Design review of a nanobody against Helcococcus Prp

The target was the ribosomal processing cysteine protease Prp from Helcococcus.

Target sequence: MIKVKIKKRKDYITGFEMSGHAEFDKFGKDIVCAAASMLAYNTIDTFTDLLKLKDYIKYSVKDNLINFELEPEIQEINMHDSQLILKKFELGMKSLVAQYGDYVKIYYTEV

Starting nanobody, numbered sequentially along the chain: QVQLVESGGGSVQAGGSLRLSCAASGYTVSTLTIGWFRQAPGKEREGVAALIGKYGAPYYADSVKGRFTVSLDNAKNTVYLQMNSLKPEDTALYYCAAVPRTTPNALFEEAYDYWGQGTQVTVSA

Co-folded model of the target and the binder:
């Protein structure tokens, strides 16, 4: 099962953690794993490559664990786009859970 | 253009180890996704391991998990595949492949633009 933890402070998303494996299909052919990974990677890449905010985020990517966090200073630099991109990530994950809820779950953590 | 040169293949007895190298030129290896593929005689080519260089993120086929390890050496612009506890069924022509982007399907050969010529690994009983 993939577990997605969305870290929040009220309505402000501070980051996410994605852990585990969907085990929907064989690795390399698992469409649920591919979809979840693409949502996470595209979110990270949007911050680094499109928004050019690499210095205002922290992330790590491992086989079974992806962590992403905003630095607090990003609120003064780019509140709007950073929250839109993270809300887009949340929206995409909710769509995946709606179809593959036996393999993917979303959790929320107040930070 | 990315050019890839594999090396480190050879013959080994079952239970042995080999380390394959994929030396890249044209791009810094930390900006590439590097995949290792293998093709046994009469079989389709299959993904074995991959490394998304941007993240340092390794991926493995179930058949090699716990036995194979992929790693990156920035100074030599090279990706390694450490193969331990080798079995006769690991006998194949091993290829490295590269793409200058991240991919959600790192073990899927259609994700890759550039390919090496291959290096033979033979594991005897």
């Amino acid at each position: 099962m993939i577990k997605v933890k969305i870290k929040k402070r009220k309505d402000y998303i501070t980051g996410f953690e994605m852990s585990g494996h969907a085990e929907f299909d064989k690795f390399g052919k698992d469409i649920v794993c591919a979809a979840a990974s693409m949502l996470a990677y595209n979110t990270i890449d949007t911050f680094t490559d499109l928004l050019k905010l690499k210095d205002y985020i922290k992330y790590s990517v491992k086989d079974n664990l992806i962590n992403f966090e905003l630095e607090p200073e990003i609120q003064e630099i780019n509140m709007h786009d950073s929250q839109l991109i993270l809300k887009k990530f949340e929206l995409g994950m909710k769509s995946l859970v709606a179809q593959y809820g036996d393999y993917v779950k979303i959790y929320y953590t107040e930070v | 253009q990315v050019q890839l040169v594999e090396s480190g293949g050879g013959s080994v007895q079952a239970g042995g180890s080999l380390r394959l190298s994929c030396a890249a030129s044209g791009y810094t290896v930390s900006t590439l996704t590097i995949g290792w593929f293998r093709q046994a005689p009469g079989k389709e080519r299959e993904g074995v391991a991959a490394l998304i260089g941007k993240y340092g993120a390794p991926y493995y086929a179930d058949s090699v998990k716990g036995r194979f390890t992929v790693s990156l050496d920035n100074a030599k612009n090279t990706v390694y595949l450490q193969m331990n506890s080798l079995k006769p069924e690991d006998t194949a022509l091993y290829y490295c492949a590269a793409v200058p982007r991240t991919t959600p399907n790192a073990l899927f050969e259609e994700a890759y633009d550039y390919w090496g010529q291959g290096t033979q690994v033979t594991v005897s009983a």

All structures and binding effects described here were computed, and none was measured in an experiment.

1. The Gly56 to Ile substitution in the binder's CDR2 reduced predicted affinity for the target. Gly56 had made no lasting contact, and with isoleucine there the nanobody could not be placed reliably on Prp. Glycine allows backbone angles that a branched residue resists, so the loop's shape may have suffered. The starting design remained the running best.

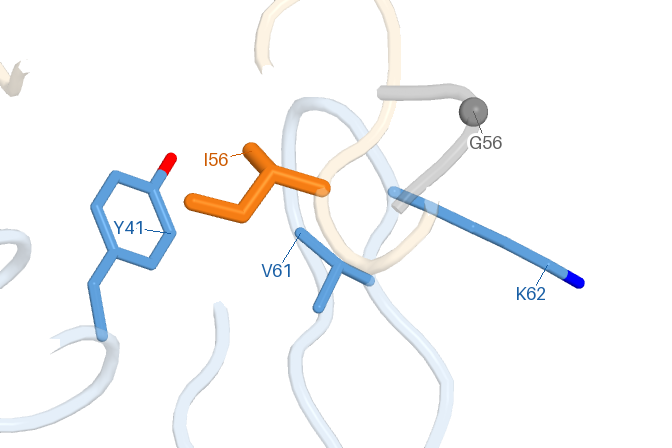
Gly56 to Ile, overlaid on the earlier pose, with the old residue in gray, the new one in orange and target Tyr41, Val61 and Lys62 in blue. In every panel, a dashed line is a polar contact in that particular model; the discussion ignores those that don't recur across predictions.

2. Tyr55 to Trp in the binder's CDR2: predicted binding went down against the running best. The tyrosine had rested against target Tyr41, Tyr59 and Val61 and hydrogen-bonded to target Asp45, whereas the variant had no dependable pose. Tryptophan is larger and lacks the hydroxyl, so it probably could not reproduce both interactions.

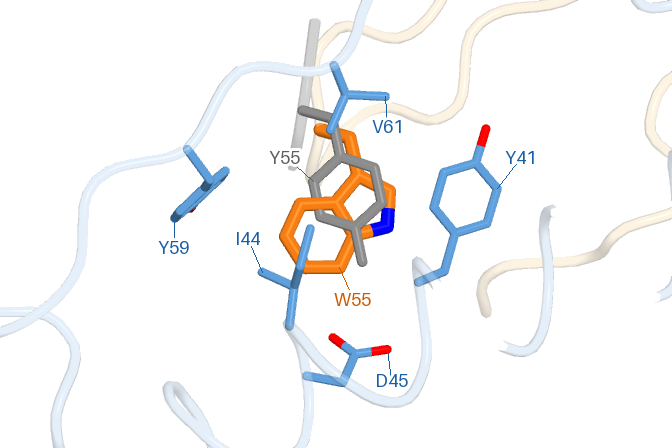
Tyr55 to Trp beside target Tyr41, Ile44, Asp45, Tyr59 and Val61.

3. Versus the running best, the binder with Gly56 to Thr was predicted to bind worse. A position with no stable contact again gave a variant of uncertain placement. Threonine is smaller and more polar than isoleucine but also branches near the backbone, which supported the idea that CDR2 needed glycine's flexibility or small size.

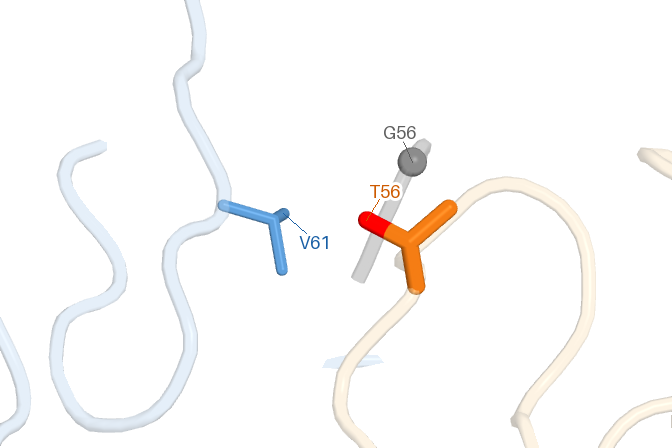
Gly56 to Thr near target Val61.

4. The thing to know about Pro58 to Ala in CDR2 was that it left the modelled interaction about where it stood. The proline had only grazed target Asp63, and alanine held no contact. Neither that touch nor the ring's rigidity seemed to matter much, and the mutation was not carried forward.

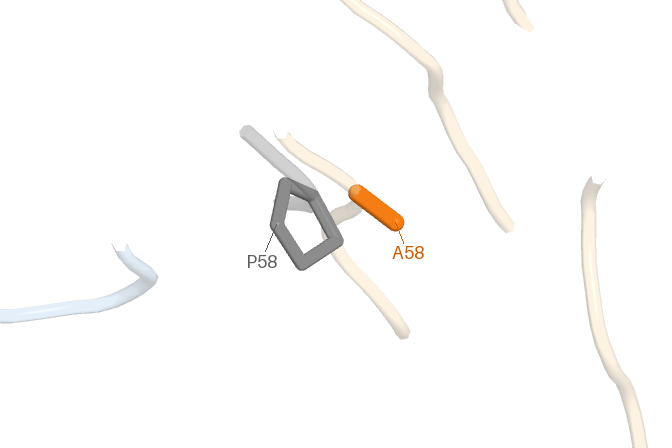
Pro58 to Ala, with no target residue close enough to be drawn.

5. The Tyr55 to Leu substitution lowered the binder's computed affinity. No reliable arrangement replaced the tyrosine's contacts with target Tyr41, Asp45, Tyr59 and Val61. Leucine is hydrophobic but has neither a flat ring nor a hydrogen-bonding side chain, so hydrophobicity alone appeared insufficient here.

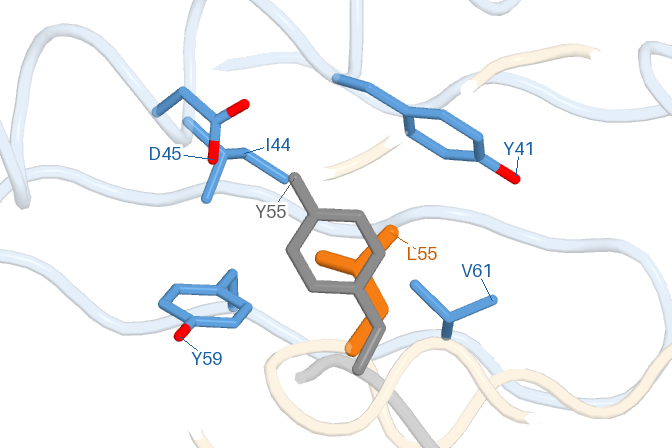
Tyr55 to Leu among target Tyr41, Ile44, Asp45, Tyr59 and Val61.

6. Lys54 to Asp in CDR2, with Leu107 to Ile in CDR3: predicted binding fell below the running best. Lys54 had formed salt bridges with target Asp45 and Asp49 and a hydrogen bond to target Thr48, while Leu107 had leaned on target Phe27. The variant's pose was unresolved. An aspartate facing two acidic residues would probably be repelled, although this round did not separate the two mutations.

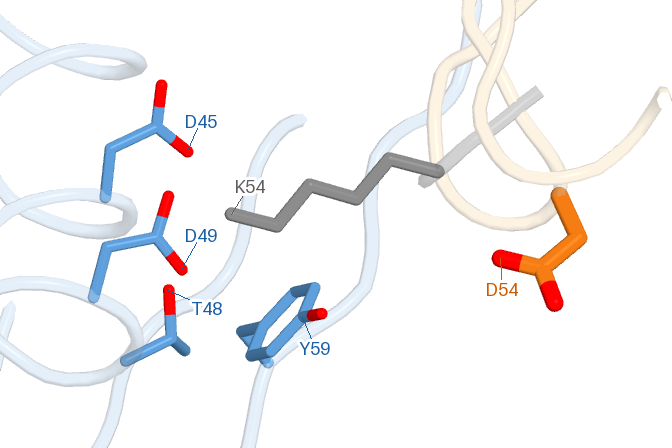
Lys54 to Asp, overlaid on the earlier pose, with target Asp45, Thr48, Asp49 and Tyr59.

7. Compared with the running best, the binder with Tyr55 to Lys was expected to bind worse. It settled into no trustworthy pose. Lysine could in principle pair with target Asp45, but it would also put a charge where the ring had met target Tyr41, Tyr59 and Val61. Together with tryptophan and leucine, it suggested that this site suited tyrosine's particular combination of shape and hydroxyl.

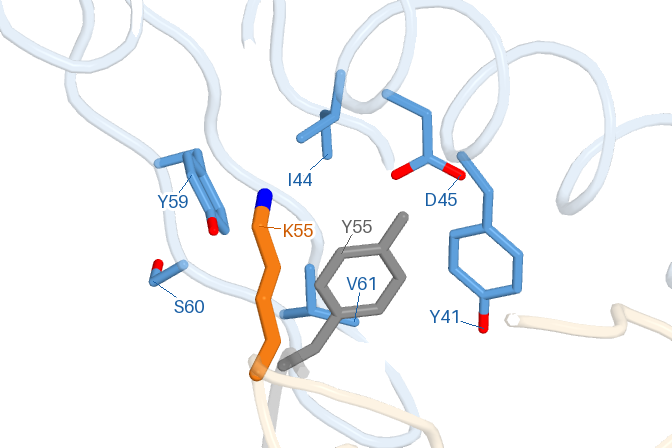
Lys replacing binder Tyr55, overlaid on the earlier pose, with target Tyr41, Ile44, Asp45, Tyr59, Ser60 and Val61.

8. The main point about Tyr59 to Gln in the binder's CDR2 was that it left the predicted binding essentially unchanged. The hydrogen bond to target Tyr41 disappeared, and glutamine found no regular partner. Binder Ala57 also left target Val61, while binder Tyr55 gained packing with target Ile44 and binder Thr102 with target Tyr41. The lost bond was apparently minor or compensated for, and the starting design stayed in place.

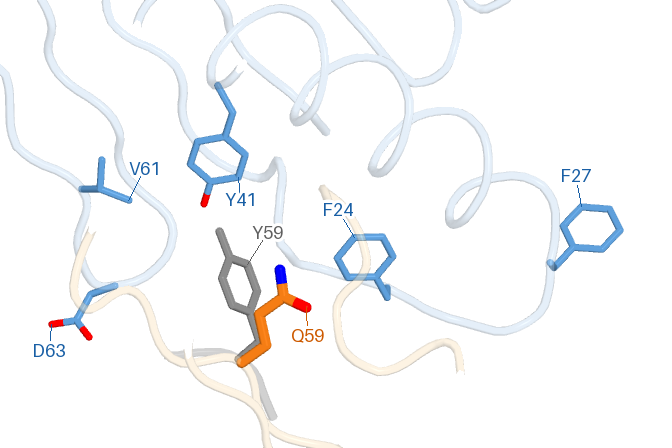
Binder Tyr59 to Gln with target Phe24, Phe27, Tyr41, Val61 and Asp63.

9. The Asn105 to Phe substitution in CDR3 enhanced predicted affinity for the target. Asparagine had touched only target Ala34, while phenylalanine reached Met38 as well, and its ring plausibly suited these nonpolar helix residues better than an amide did. Binder Tyr55 added packing against target Ile44 and Asp45, as did binder Thr102 against target Tyr41. Binder Ala57, Tyr59 and Leu107 lost their respective contacts with target Val61, Tyr41 and Phe27. This variant became the running best.

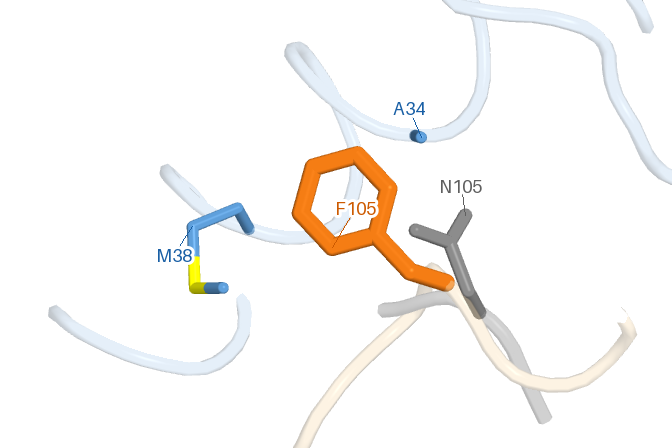
Asn105 to Phe beside target Ala34 and Met38.

10. Lys54 to Asn on the binder: computed binding dropped sharply against the running best. The lysine had engaged target Asp45, Thr48 and Asp49, and without it the complex could not be modelled with confidence. Asparagine is shorter and cannot form salt bridges, so this single mutation pointed to a need for positive charge, reach or both at the acidic patch.

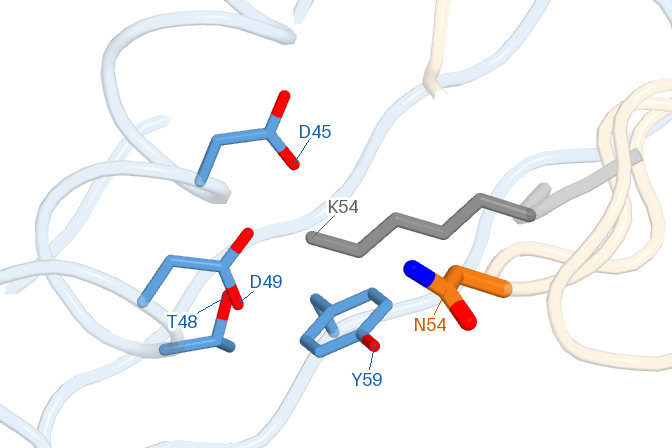
Lys54 to Asn facing target Asp45, Thr48, Asp49 and Tyr59.

11. Versus the running best, the binder with Pro104 to Met and Leu107 to Gln in CDR3 was predicted to bind far worse. In the running best, Pro104 sat against target Ala34, Ser37 and Met38, and Leu107 against target Gly28. No credible pose emerged for the variant. Methionine may have been too long for a site so close to the helix, but the polar glutamine could also have contributed.

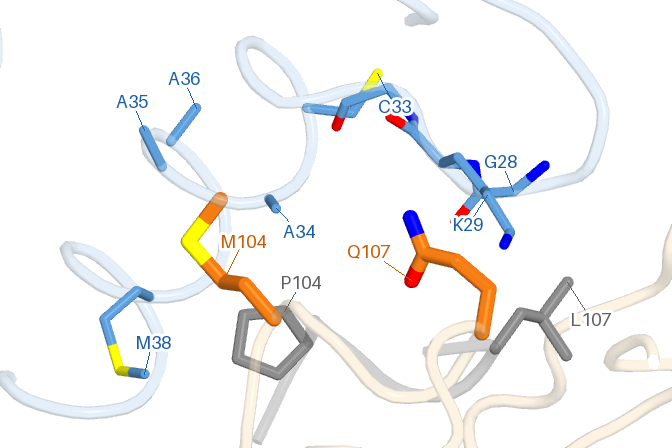
Pro104 to Met and Leu107 to Gln, overlaid on the earlier pose, with target residues including Gly28, Lys29, Ala34 and Met38.

12. The thing to know about Thr102 to Tyr with Leu107 to Thr, both in CDR3, was that the pair greatly weakened the modelled interaction. Thr102 had lain against target Tyr41 and hydrogen-bonded to target Asp45, and Leu107 had covered target Gly28. The new placement was too uncertain to interpret. Tyrosine carries its hydroxyl much farther from the backbone, and threonine offers less nonpolar surface than leucine, so either mutation could have been responsible.

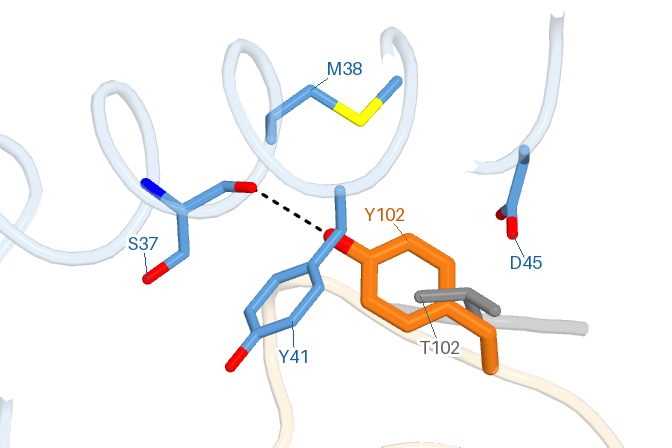
Thr102 to Tyr near target Ser37, Met38, Tyr41 and Asp45.

13. The Phe108 to Ser substitution in CDR3 reduced expected affinity. The ring had lain against target Lys29, probably using the lysine's hydrocarbon stretch, and serine kept no contact. Binder Tyr55, Thr102 and Pro104 also lost packing with target Asp45, Tyr41 and Ala34, respectively. Target Tyr41 gained a hydrogen bond from binder Tyr59 and packing from binder Pro104, which evidently did not make up the difference.

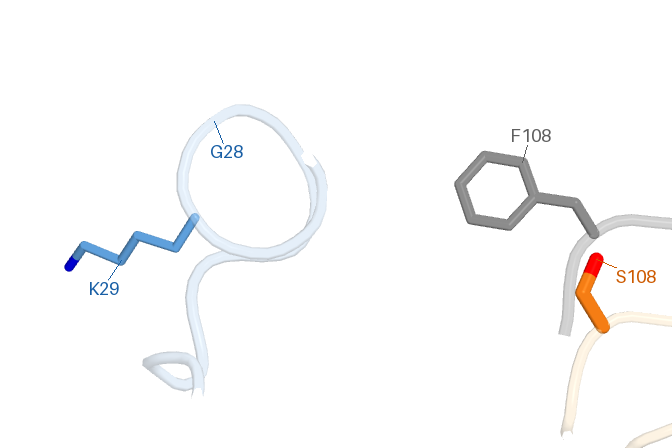
Phe108 to Ser beside target Gly28 and Lys29.

14. Leu107 to Asn with Phe108 to Arg on the binder: predicted binding was down against the running best. The nanobody shifted, and Asn107 packed against target Phe24 and hydrogen-bonded to its backbone, replacing leucine's contact with target Gly28. Arg108 did not hold target Lys29, perhaps because both are positive. Binder Ala57 reached target Val61, and binder Tyr59 reached target Ala22 and Phe24. However, binder Tyr55 lost packing with target Ile44 and Asp45, and binder Thr102 lost its hydrogen bond to that aspartate. The new contacts seemed a poor trade, though neither mutation could be blamed alone.

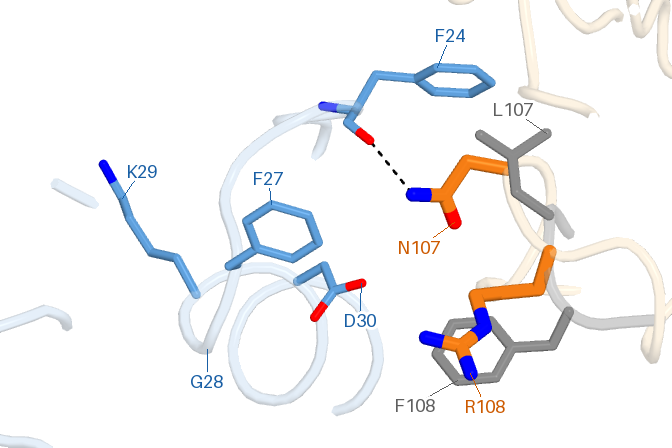
Leu107 to Asn and Phe108 to Arg with target Phe24, Phe27, Gly28, Lys29 and Asp30.

15. Relative to the running best, the binder with Thr103 to Pro in CDR3 was computed to bind worse. Threonine had only brushed target Met38, and proline made no persistent contact. Next along the loop, Pro104 lost target Ser37 and Phe105 lost target Met38. Two consecutive prolines may have constrained the backbone enough to draw these neighbours off the helix.

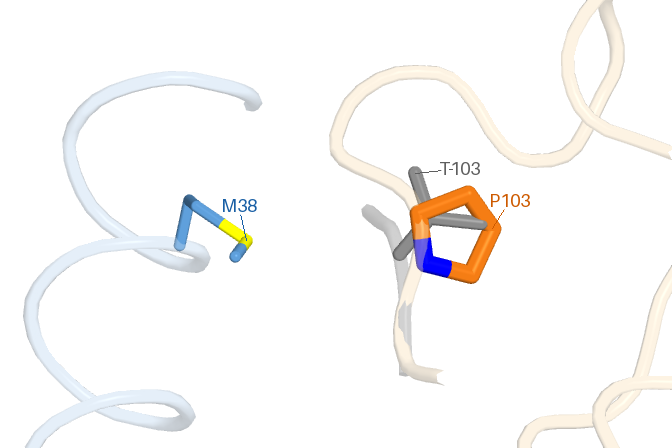
Thr103 to Pro near target Met38.

16. The main point about Arg101 to Tyr with Pro104 to Thr, both in CDR3, was that the pair greatly strengthened the predicted interaction. Thr104 kept proline's contacts with target Ala34, Ser37 and Met38, added target Tyr41, and hydrogen-bonded to the backbone of Ala34. Position 101 had no stable contact before or after. A compact side chain with a hydroxyl at 104 was the more visible explanation, but an indirect effect of Tyr101 could not be excluded. Both mutations joined Phe105 in the running best.

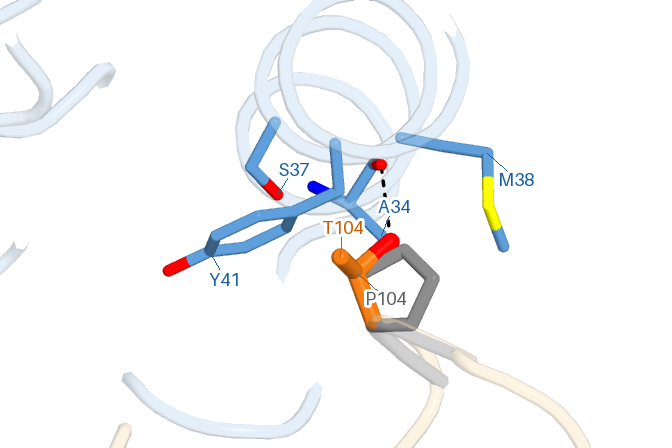
Pro104 to Thr beside target Ala34, Ser37, Met38 and Tyr41.

17. The Ile52 to Val substitution in CDR2 sharply reduced modelled affinity. Isoleucine had pressed against target Tyr41, and valine, one carbon smaller, no longer held that contact. The size of the loss suggested that close nonpolar packing against this ring mattered a great deal.

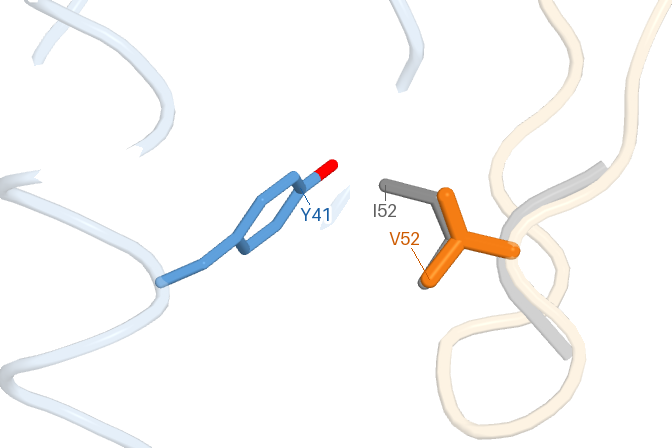
Ile52 to Val next to target Tyr41.

18. Ala57 to Phe in CDR2, with Thr104 to Leu in CDR3: predicted binding fell far below the running best. Ala57 had only skimmed target Tyr41 and Val61, while Thr104 had fitted against target Ala34, Ser37, Met38 and Tyr41. The variant could not be positioned reliably. Leucine lacks the hydroxyl to bond with the target backbone, and either larger side chain might have crowded the interface, so the cause remained unassigned.

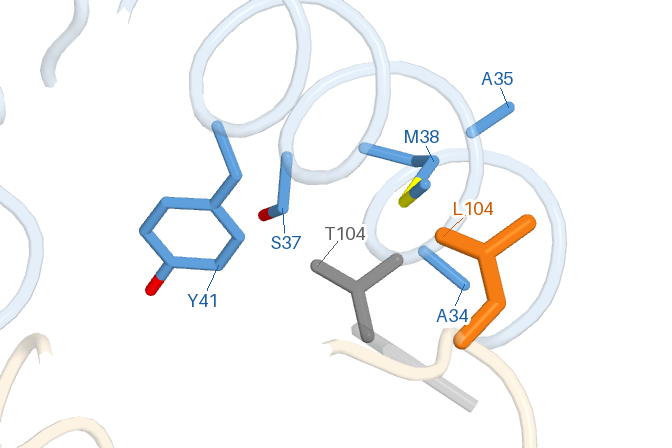
Thr104 to Leu with target Ala34, Ala35, Ser37, Met38 and Tyr41.

The best design overall came from round 16 and carried Arg101 to Tyr, Pro104 to Thr and Asn105 to Phe. It was predicted to bind far better than the starting nanobody, with a confidently modelled interface.

Final sequence: QVQLVESGGGSVQAGGSLRLSCAASGYTVSTLTIGWFRQAPGKEREGVAALIGKYGAPYYADSVKGRFTVSLDNAKNTVYLQMNSLKPEDTALYYCAAVPYTTTFALFEEAYDYWGQGTQVTVSA

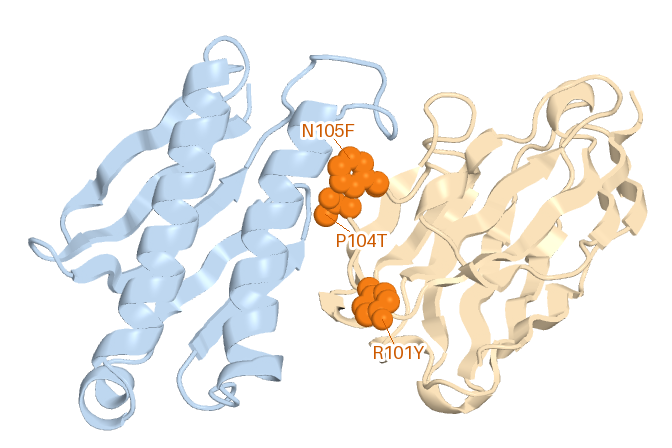
The whole final complex, with the target in pale blue, the binder in pale orange and the side chains that differ from the start as orange spheres.

In CDR2, the predictions favored a long, positive Lys54 facing target Asp45, Thr48 and Asp49, and an Ile52 large enough to reach target Tyr41. They also favored tyrosine at binder position 55, where it lay among target Tyr41, Ile44, Tyr59 and Val61 and hydrogen-bonded to Asp45. Binder Pro58 and Tyr59 each tolerated the one replacement tried.

In CDR3, they favored small hydroxyl-bearing residues against the target helix: Thr102 at target Tyr41 and Asp45, and Thr104, introduced together with Tyr101, at the backbone of target Ala34. Larger nonpolar residues completed the interface, with Phe105 on target Ala34 and Met38, Phe108 on target Lys29, and Leu107 on target Gly28 with a backbone hydrogen bond to Lys29.

The predictions argued against removing the binder's positive charge at 54, replacing Tyr55, shrinking Ile52 or Phe108, or restricting the loops with a branched residue at 56 or proline at 103. Bulkier residues at 102 and 104 also looked unfavorable, although that evidence came only from paired mutations.